The target is smoothelin-like protein 1 from Thoracicalcarea, possibly a single domain of it: MLFWVQCRLRDYKTIKVENFSTSWADGMAFCALIHHFFPDAFDFNKLDPRNRRYNFDLAFRTADQRAGIFPLLDADDMVSMEKPDWKSVFAYIQSIYAVLK

The starting binder is a nanobody (VHH) of 121 residues: QVQLVESGGGLVQAGGSLRLSCTASGYSGSINQMAWYRQAPGKERELVAAINILGLTKYADSVKGRFTISRDNTKNTVSLQMDSLKPEDTAVYYCNARSYRRETRILLSFWGQGTQVTVSS

A model of the two together, with the target as the first chain:
Amino acid sequence: MLFWVQCRLRDYKTIKVENFSTSWADGMAFCALIHHFFPDAFDFNKLDPRNRRYNFDLAFRTADQRAGIFPLLDADDMVSMEKPDWKSVFAYIQSIYAVLK
Amino acid sequence: QVQLVESGGGLVQAGGSLRLSCTASGYSGSINQMAWYRQAPGKERELVAAINILGLTKYADSVKGRFTISRDNTKNTVSLQMDSLKPEDTAVYYCNARSYRRETRILLSFWGQGTQVTVSS
């Protein structure tokens, strides 16, 4: 799974995914992954890593609207945590993989 | 023609149970997600529960612990077990199925006709 994500994100020079927890904490990795599959959905270069809630909401909404991947993660929960729960992040990434691979 | 057919609606007293069922037929592709929505008079349609092809589920807060969604992927059948029913659960319940086509990047969405659930006090 980690290798699959890294391969999809090879053209996203500002994004480094090394785990299923802290690498996803600012929402930018989620946005990059969804943007890889739907590059017309939003302008990735306008995103700010400090706007964590916005980034989570954008990624989750886009995946749901474009690919029918309902959010397993709550943006409020993600923002309230210093380290995302790796099991929850992995489950959501598995659901993306099952649809988009 | 893709058809979603709901069954199991009806009238029940508060505290009772109903089981809704829905089968998607006439579709040859993979169904990524099946879901139940409901709409009460004067309110917007809301998600009740969803289940994906991996069996992962999501529930509205108002039904957690009372409702259970389940799915049979081989028959494209989704069920909603509704326990401890309240008058507030009264609504038309709609079956929904969504399929993402990777070749075209098109999300297809199919809806049933709806089934009435009425919970009397």

Numbering is sequential along each chain, with no antibody scheme applied. All structures and effects described here come from a computational model and remain unverified by experiment.

The site on the target combines helical residues (Phe37, Asp64 to Ala67, Ala91, Gln94, Ser95 and Ala98 to Leu100) with loop residues (Phe38, Pro39, Gly68, Phe70 to Leu72 and Lys101). The binder's CDR1 and CDR2 gather around target Phe70 and reach the final helix, while CDR3 covers the stretch from target Asp64 to Gly68, along with Phe38, Val99 and Leu100. Every mutation is in the binder, and each variant is built on and compared with the current lead, initially the starting sequence.

## Variant 1

The CDR2 mutation p.Asn52Lys is predicted to be strongly deleterious. Binder Asn52 lies against target Phe70, but with lysine the model finds no reliable binding mode. A long, charged side chain is probably hard to accommodate beside this aromatic ring.

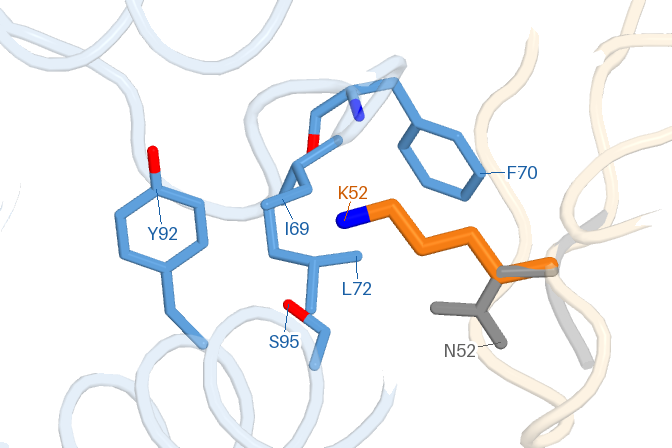
p.Asn52Lys laid onto the earlier design's pose near target Phe70, Leu72 and Ser95, with the old side chain gray, the new one orange and target residues blue. Each close-up shows one of several predicted models, with close polar atoms joined by dashes; only those that persist from model to model count as bonds in the text.

## Variant 2

With p.Ser99Asp in CDR3, predicted binding is stronger, and this variant becomes the current lead. Neither serine nor aspartate touches the target consistently, and binder Leu54 loses its contact with target Ser95. The contacts do not explain the gain, though an acidic residue might help organize this arginine-rich loop.

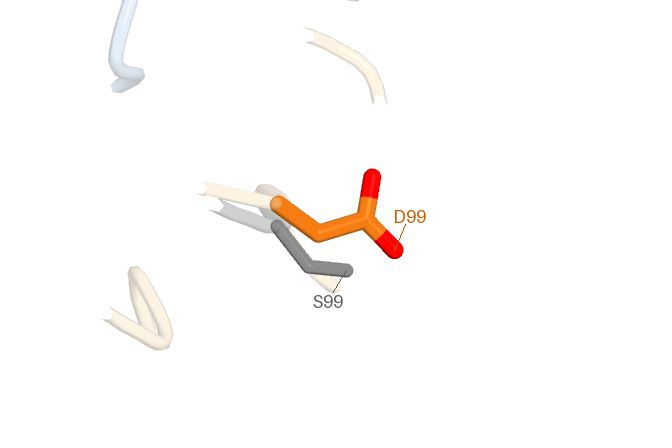
p.Ser99Asp, with no target residue close enough to be drawn.

## Variant 3

Combining p.Asn32Tyr, p.Ala50Tyr, p.Leu56Phe and p.Leu107Asp, across all three CDRs, puts the design far behind in the prediction. In the lead, binder Asn32 meets target Val99, Ala50 meets target Phe70, Leu56 meets target Leu72 and Ala91, and Leu107 covers target Arg66 to Gly68. The variant has no dependable pose. Crowding by the new rings or the charge at 107 could be responsible.

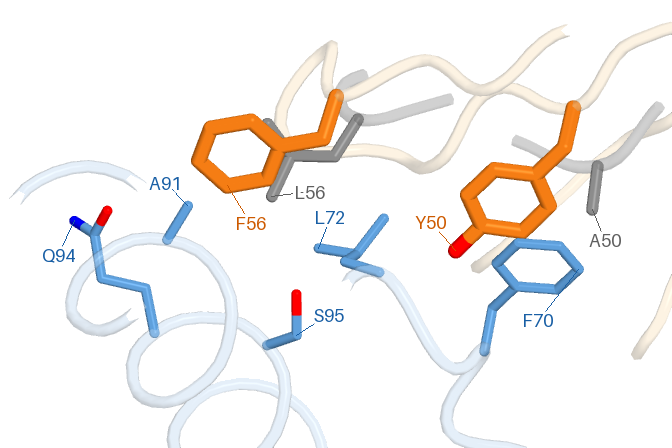
p.Leu56Phe and p.Ala50Tyr near target Phe70, Leu72 and Ala91.

## Variant 4

The set p.Gln33Phe, p.Asn52Tyr, p.Leu56Phe and p.Arg102Asn is predicted to be highly deleterious. Binder Gln33 and Asn52 both rest on target Phe70 in the lead, while Arg102 lies on target Leu100 and hydrogen-bonds to the Lys101 backbone. The model cannot place the variant with confidence. New rings at 33 and 52 may crowd Phe70, though no mutation is isolated.

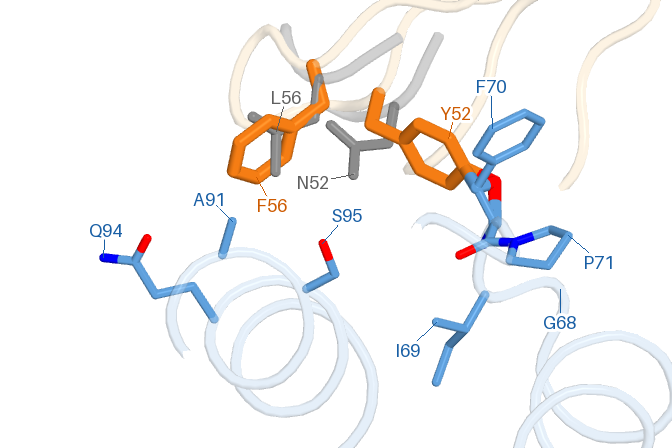
p.Asn52Tyr and p.Leu56Phe near target Phe70, Pro71, Ala91 and Ser95.

## Variant 5

Predicted binding is weaker with p.Tyr100Ile in CDR3. The tyrosine spans target Phe38, Arg66, Ala67, Val99 and Leu100, whereas isoleucine reaches only Phe38 and Ala67. Binder Arg102 also slips off target Leu100. Hydrophobicity alone seems insufficient here, and the ring's breadth probably lets it bridge separate parts of the target.

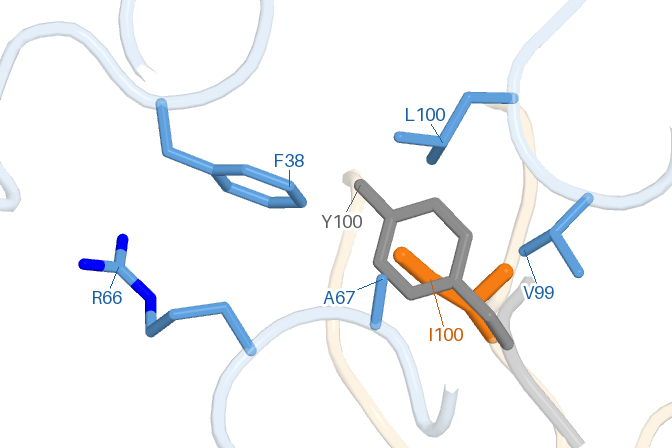
p.Tyr100Ile among target Phe38, Arg66, Ala67, Val99 and Leu100.

## Variant 6

A variant carrying p.Gln33Phe, p.Lys58Tyr, p.Arg102Asn and p.Leu107Ile comes out far behind in the prediction. In the lead, binder Lys58 of CDR2 lies along target Phe70 and hydrogen-bonds to the Pro71 backbone. No credible complex emerges after the mutations. Shortening Arg102 and replacing Lys58 plausibly costs their backbone bonds, but any of the four changes could contribute.

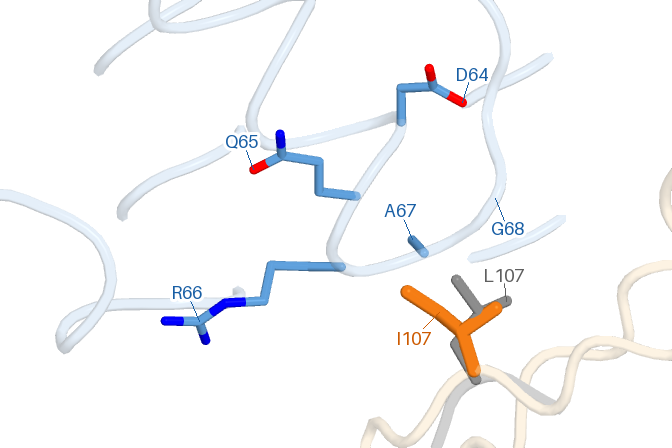
p.Leu107Ile laid onto the earlier design's pose beside target Arg66, Ala67 and Gly68.

## Variant 7

In CDR1, p.Gln33Gly is predicted to be deleterious. Glutamine presses against target Phe70, which glycine only grazes. Binder Ala35 and Arg98 pick up contact with that ring while Asn52 and Lys58 lose it. Asn52 gains a hydrogen bond to target Ser95, and Lys58 gives up its bond to target Pro71. Removing the side chain altogether seems to unsettle the packing around Phe70.

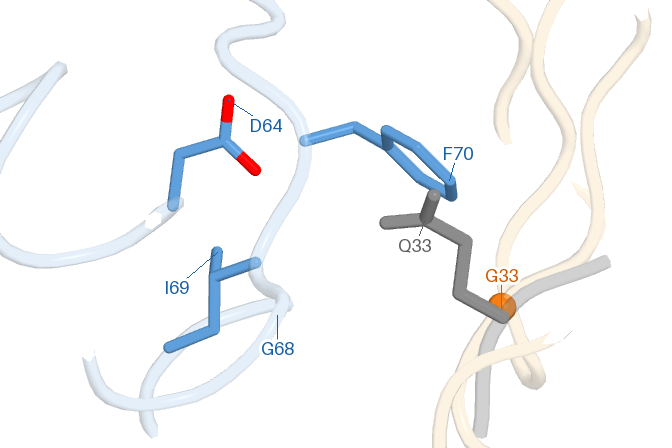
p.Gln33Gly near target Gly68, Ile69 and Phe70.

## Variant 8

The CDR2 mutation p.Leu54Pro weakens predicted binding. Leucine lies across target Gln94 and Ala98 on the final helix, and proline keeps only Ala98. Its shorter reach is a likely cause, and its constrained backbone may also alter the turn.

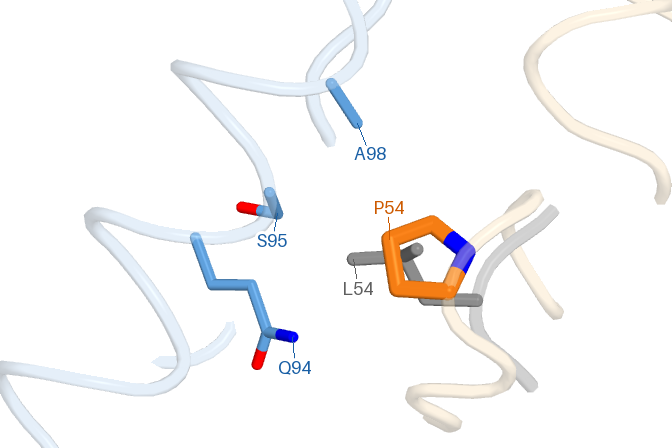
p.Leu54Pro beside target Gln94, Ser95 and Ala98.

## Variant 9

Together, p.Lys58Met, p.Arg98Asp, p.Tyr100Met and p.Arg102Ile make predicted binding much weaker. In the lead's CDR3, Arg98 forms a salt bridge with target Asp64, hydrogen-bonds to its backbone and touches Gly68. The variant yields no trustworthy pose. Aspartate at 98 would set one negative charge against another, although the loss of the Tyr100 ring and the other changes may matter too.

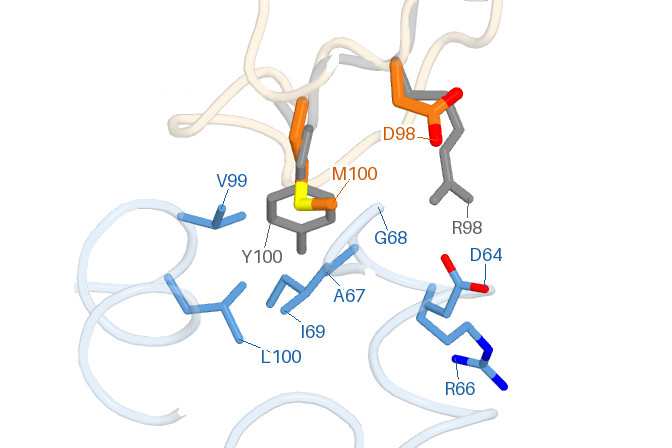
p.Tyr100Met and p.Arg98Asp laid onto the earlier design's pose near target Asp64, Ala67, Val99 and Leu100.

## Variant 10

On its own, p.Leu107Lys in CDR3 is predicted to be strongly deleterious. Leucine covers target Arg66, Ala67 and Gly68; lysine keeps Ala67 and Gly68 and hydrogen-bonds to the Gln65 backbone. Binder Arg102 gains packing on target Lys101, but Asn52 leaves target Phe70 and Arg98 loses its bond to the target Asp64 backbone. The new bond apparently cannot make up for the disturbed packing, and a positive charge near target Arg66 may add to the cost.

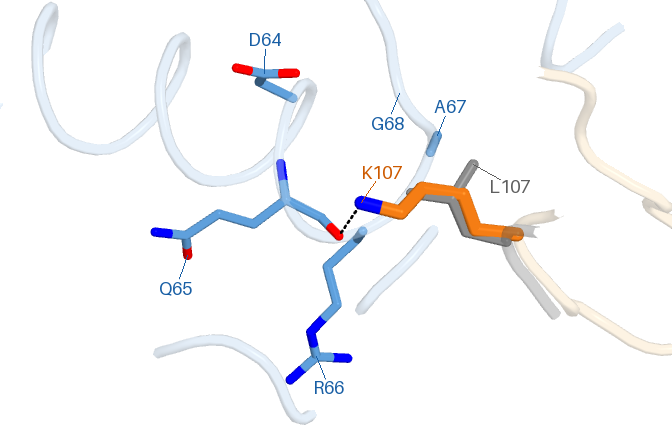
p.Leu107Lys along target Asp64 to Gly68.

## Variant 11

With p.Arg102Tyr in CDR3, the design comes out behind in the prediction. Arginine lies on target Leu100 and bonds to the Lys101 backbone, while tyrosine makes no lasting contact. A flexible, positively charged side chain probably suits the end of the target chain better than a rigid ring.

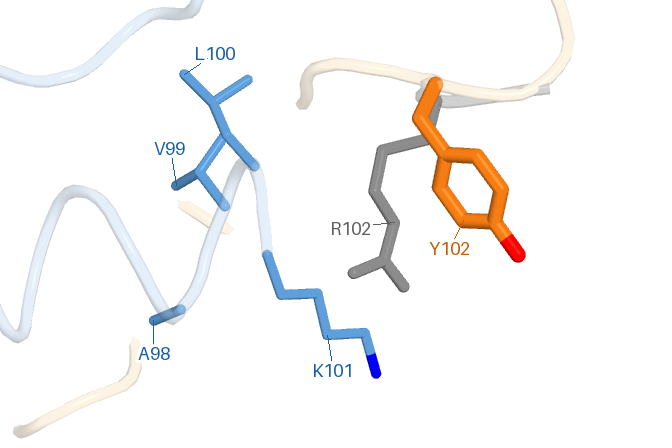
p.Arg102Tyr near target Val99, Leu100 and Lys101.

## Variant 12

Predicted binding is far weaker with p.Ala50Val, p.Ile51Phe and p.Thr57His in CDR2 plus p.Arg102Leu in CDR3. Binder Val50 still touches target Phe70, and Leu102 retains target Leu100 without the bond to Lys101. Positions 51 and 57 lose their faint contacts.

Binder Leu47 gains target Phe70 and Leu54 regains target Ser95, but Gln33 and Asn52 leave Phe70, and Asn32 leaves target Val99. Added bulk in CDR2 may displace the ring from its usual partners, though the mutations cannot be judged separately.

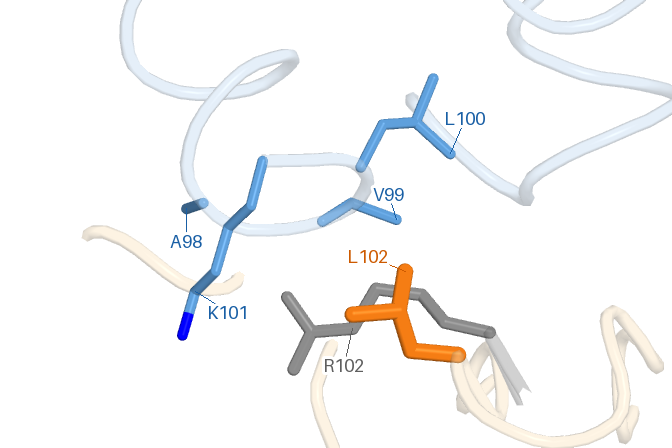
p.Arg102Leu near target Val99, Leu100 and Lys101.

## Variant 13

The combination of p.Leu54Trp, p.Lys58Trp, p.Arg98Asn and p.Arg102Tyr falls far behind in the prediction. The model settles on no convincing arrangement. Bulky tryptophans replace the residues facing target Gln94, Ala98 and Phe70, and neutral Asn98 cannot form the salt bridge to target Asp64. Only p.Arg102Tyr has been tried alone, and its smaller penalty suggests that the others add to the damage.

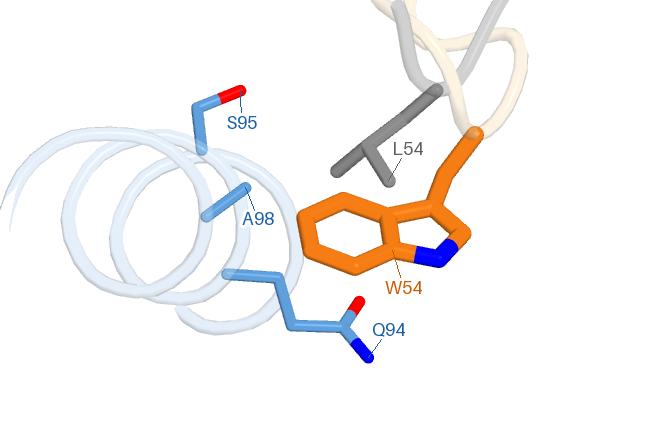
p.Leu54Trp beside target Gln94, Ser95 and Ala98.

## Variant 14

Introducing p.Thr57Ala, p.Arg98Leu, p.Tyr100Asp and p.Arg102Met is predicted to be severely deleterious. Binder Thr57 only brushes target Phe70 and Leu72 in the lead, whereas the three CDR3 residues provide the salt bridge, broad ring packing and backbone bonds. The variant's placement is uncertain. Removing that chemistry at once, with a charge facing the hydrophobic patch at target Phe38 and Leu100, is a plausible cause.

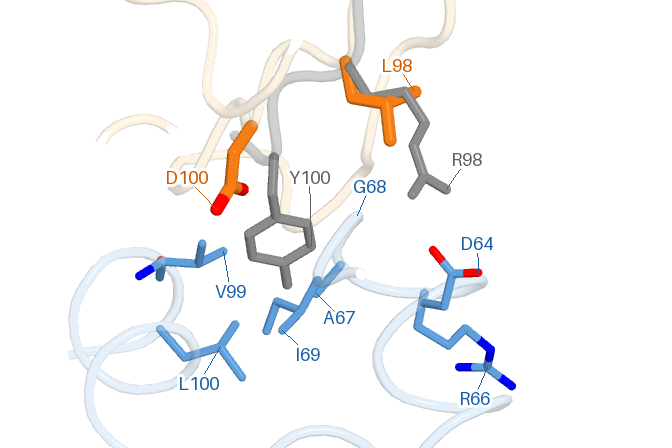
p.Tyr100Asp and p.Arg98Leu laid onto the earlier design's pose near target Asp64, Ala67, Val99 and Leu100.

## Variant 15

With p.Leu54Met, p.Thr57Gly, p.Arg98Pro and p.Leu107Val, predicted binding is much weaker. The binder shifts on the target. Its Met54 now meets target Phe90, Ala91 and Gln94, and Gly57 has no stable contact. Binder Pro98 touches target Gly68 and Phe70 without bonding to Asp64, and Val107 keeps only target Ala67.

Binder Asn52 moves to target Leu72 and the Ala91 backbone, and Ala35 gains target Phe70 as Asn52 and Lys58 lose it. The shift may reflect a weakened CDR3 anchor, but no single mutation can be blamed.

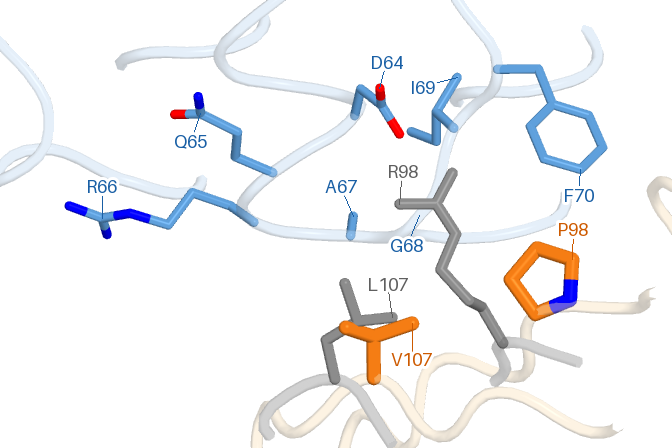
p.Leu107Val and p.Arg98Pro along target Asp64 to Phe70.

## Variant 16

The mutations p.Ala50Asp, p.Thr57Val, p.Arg98Thr and p.Leu107Ile leave the design far behind in the prediction. No well-defined complex results. Binder Asp50 would put a charge where alanine meets target Phe70, and Thr98 cannot replace the salt bridge to target Asp64. Either could outweigh the milder changes at 57 and 107.

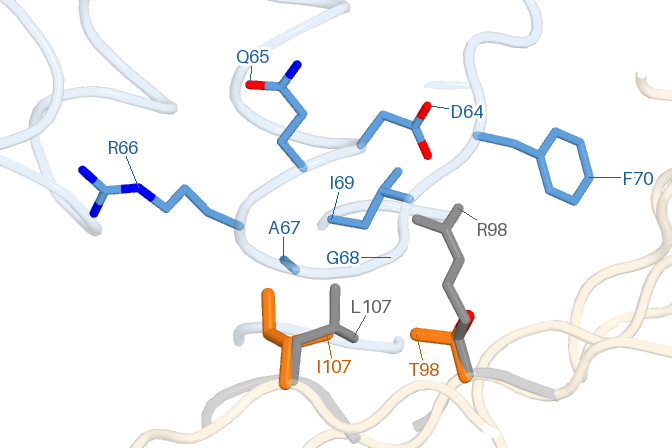
p.Leu107Ile and p.Arg98Thr laid onto the earlier design's pose along target Asp64 to Phe70.

## Variant 17

Combining p.Ser30Ile and p.Gln33Ser in CDR1 with p.Gly55Leu and p.Leu56Phe in CDR2 is predicted to be beneficial, and all four carry forward into the new current lead. Binder Ser33 keeps the contact with target Phe70, and Phe56 keeps those with target Leu72 and Ala91. Positions 30 and 55 make no consistent contact before or after. Binder Asn52 gains a hydrogen bond to target Ser95, while Lys58 loses its bond to the target Pro71 backbone.

Phe56 may cover its hydrophobic patch more fully, and Ser33 may give Asn52 room, but the credit belongs to the group. The presence of p.Leu56Phe here suggests that it did not, by itself, sink variants 3 and 4.

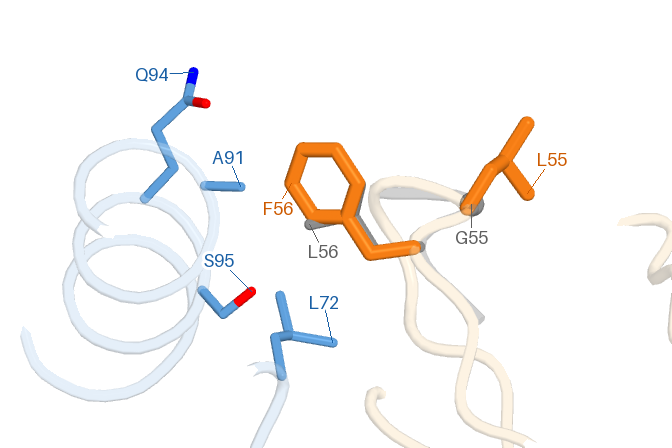
p.Leu56Phe and p.Gly55Leu near target Leu72, Ala91, Gln94 and Ser95.

## Variant 18

The set p.Asn32Phe, p.Ser33Val, p.Phe56Val and p.Lys58Tyr makes predicted binding far weaker. The lead's contacts from these positions to target Val99, Phe70, Pro71, Leu72 and Ala91 give way to an unreliable pose. Rings at 32 and 58 may be too bulky, and valine at 56 too short, but their effects are not separable.

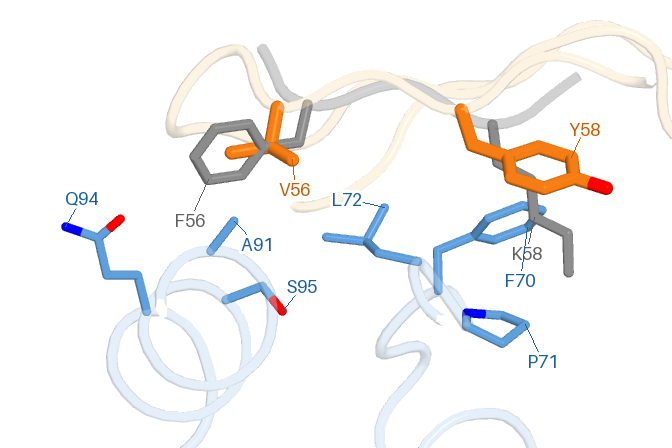
p.Phe56Val and p.Lys58Tyr near target Phe70, Pro71, Leu72 and Ala91.

## Variant 19

In CDR2, p.Phe56Tyr is predicted to be roughly neutral, so the current lead keeps phenylalanine. Tyrosine preserves the packing on target Leu72 and Ala91 and adds a hydrogen bond to target Gln94. That bond may merely replace interactions with water, leaving little net gain.

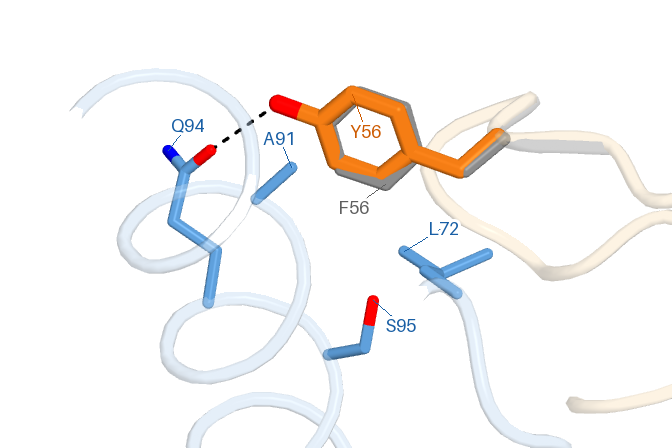
p.Phe56Tyr beside target Leu72, Ala91 and Gln94.

## The final design

The best design overall is variant 17, which carries p.Ser30Ile, p.Gln33Ser, p.Gly55Leu, p.Leu56Phe and p.Ser99Asp: QVQLVESGGGLVQAGGSLRLSCTASGYSGIINSMAWYRQAPGKERELVAAINILLFTKYADSVKGRFTISRDNTKNTVSLQMDSLKPEDTAVYYCNARDYRRETRILLSFWGQGTQVTVSS

It comes out far ahead of the start in the prediction, with a confidently modelled interface. In this complex, binder Arg105 hydrogen-bonds to the target Phe37 backbone, and Arg102 rests on target Leu100 without the earlier bond to Lys101.

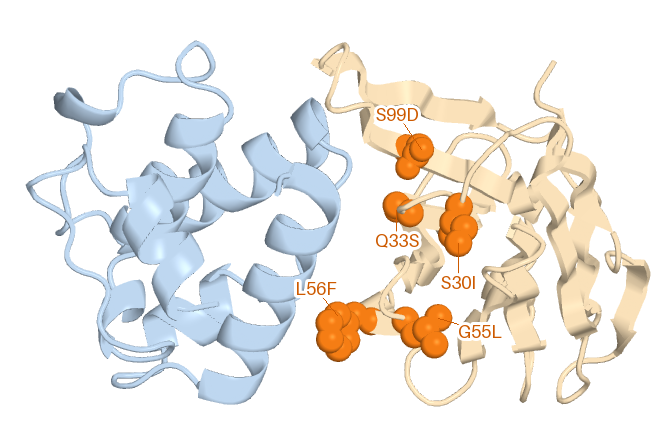
The whole final complex, with the target pale blue, the binder pale orange and side chains that differ from the start shown as orange spheres.

## What the target wants

Around target Phe70, the predictions favor compact binder residues, Ser33, Ala50 and Asn52, with Lys58 alongside and Asn32 on target Val99. Along the final helix they favor nonpolar cover: Leu54 on target Gln94 and Ala98, and a ring at 56, phenylalanine or tyrosine, on target Leu72 and Ala91.

In CDR3, they favor a broad aromatic at 100, leucine at 107 over target Arg66 to Gly68, and arginine at 102 beside target Leu100. Arg98 opposite target Asp64 also looks worth keeping, although it is only ever replaced in combinations. Away from direct contact, Asp99 improves predicted binding.

The predictions argue against lysine at 52 or 107, glycine at 33, proline at 54, isoleucine at 100 and tyrosine at 102. Combinations that add bulk or negative charge around target Phe70, or strip out the CDR3 arginines, also fare poorly. An extra hydrogen bond is not enough in itself to strengthen predicted binding, particularly when existing packing is lost.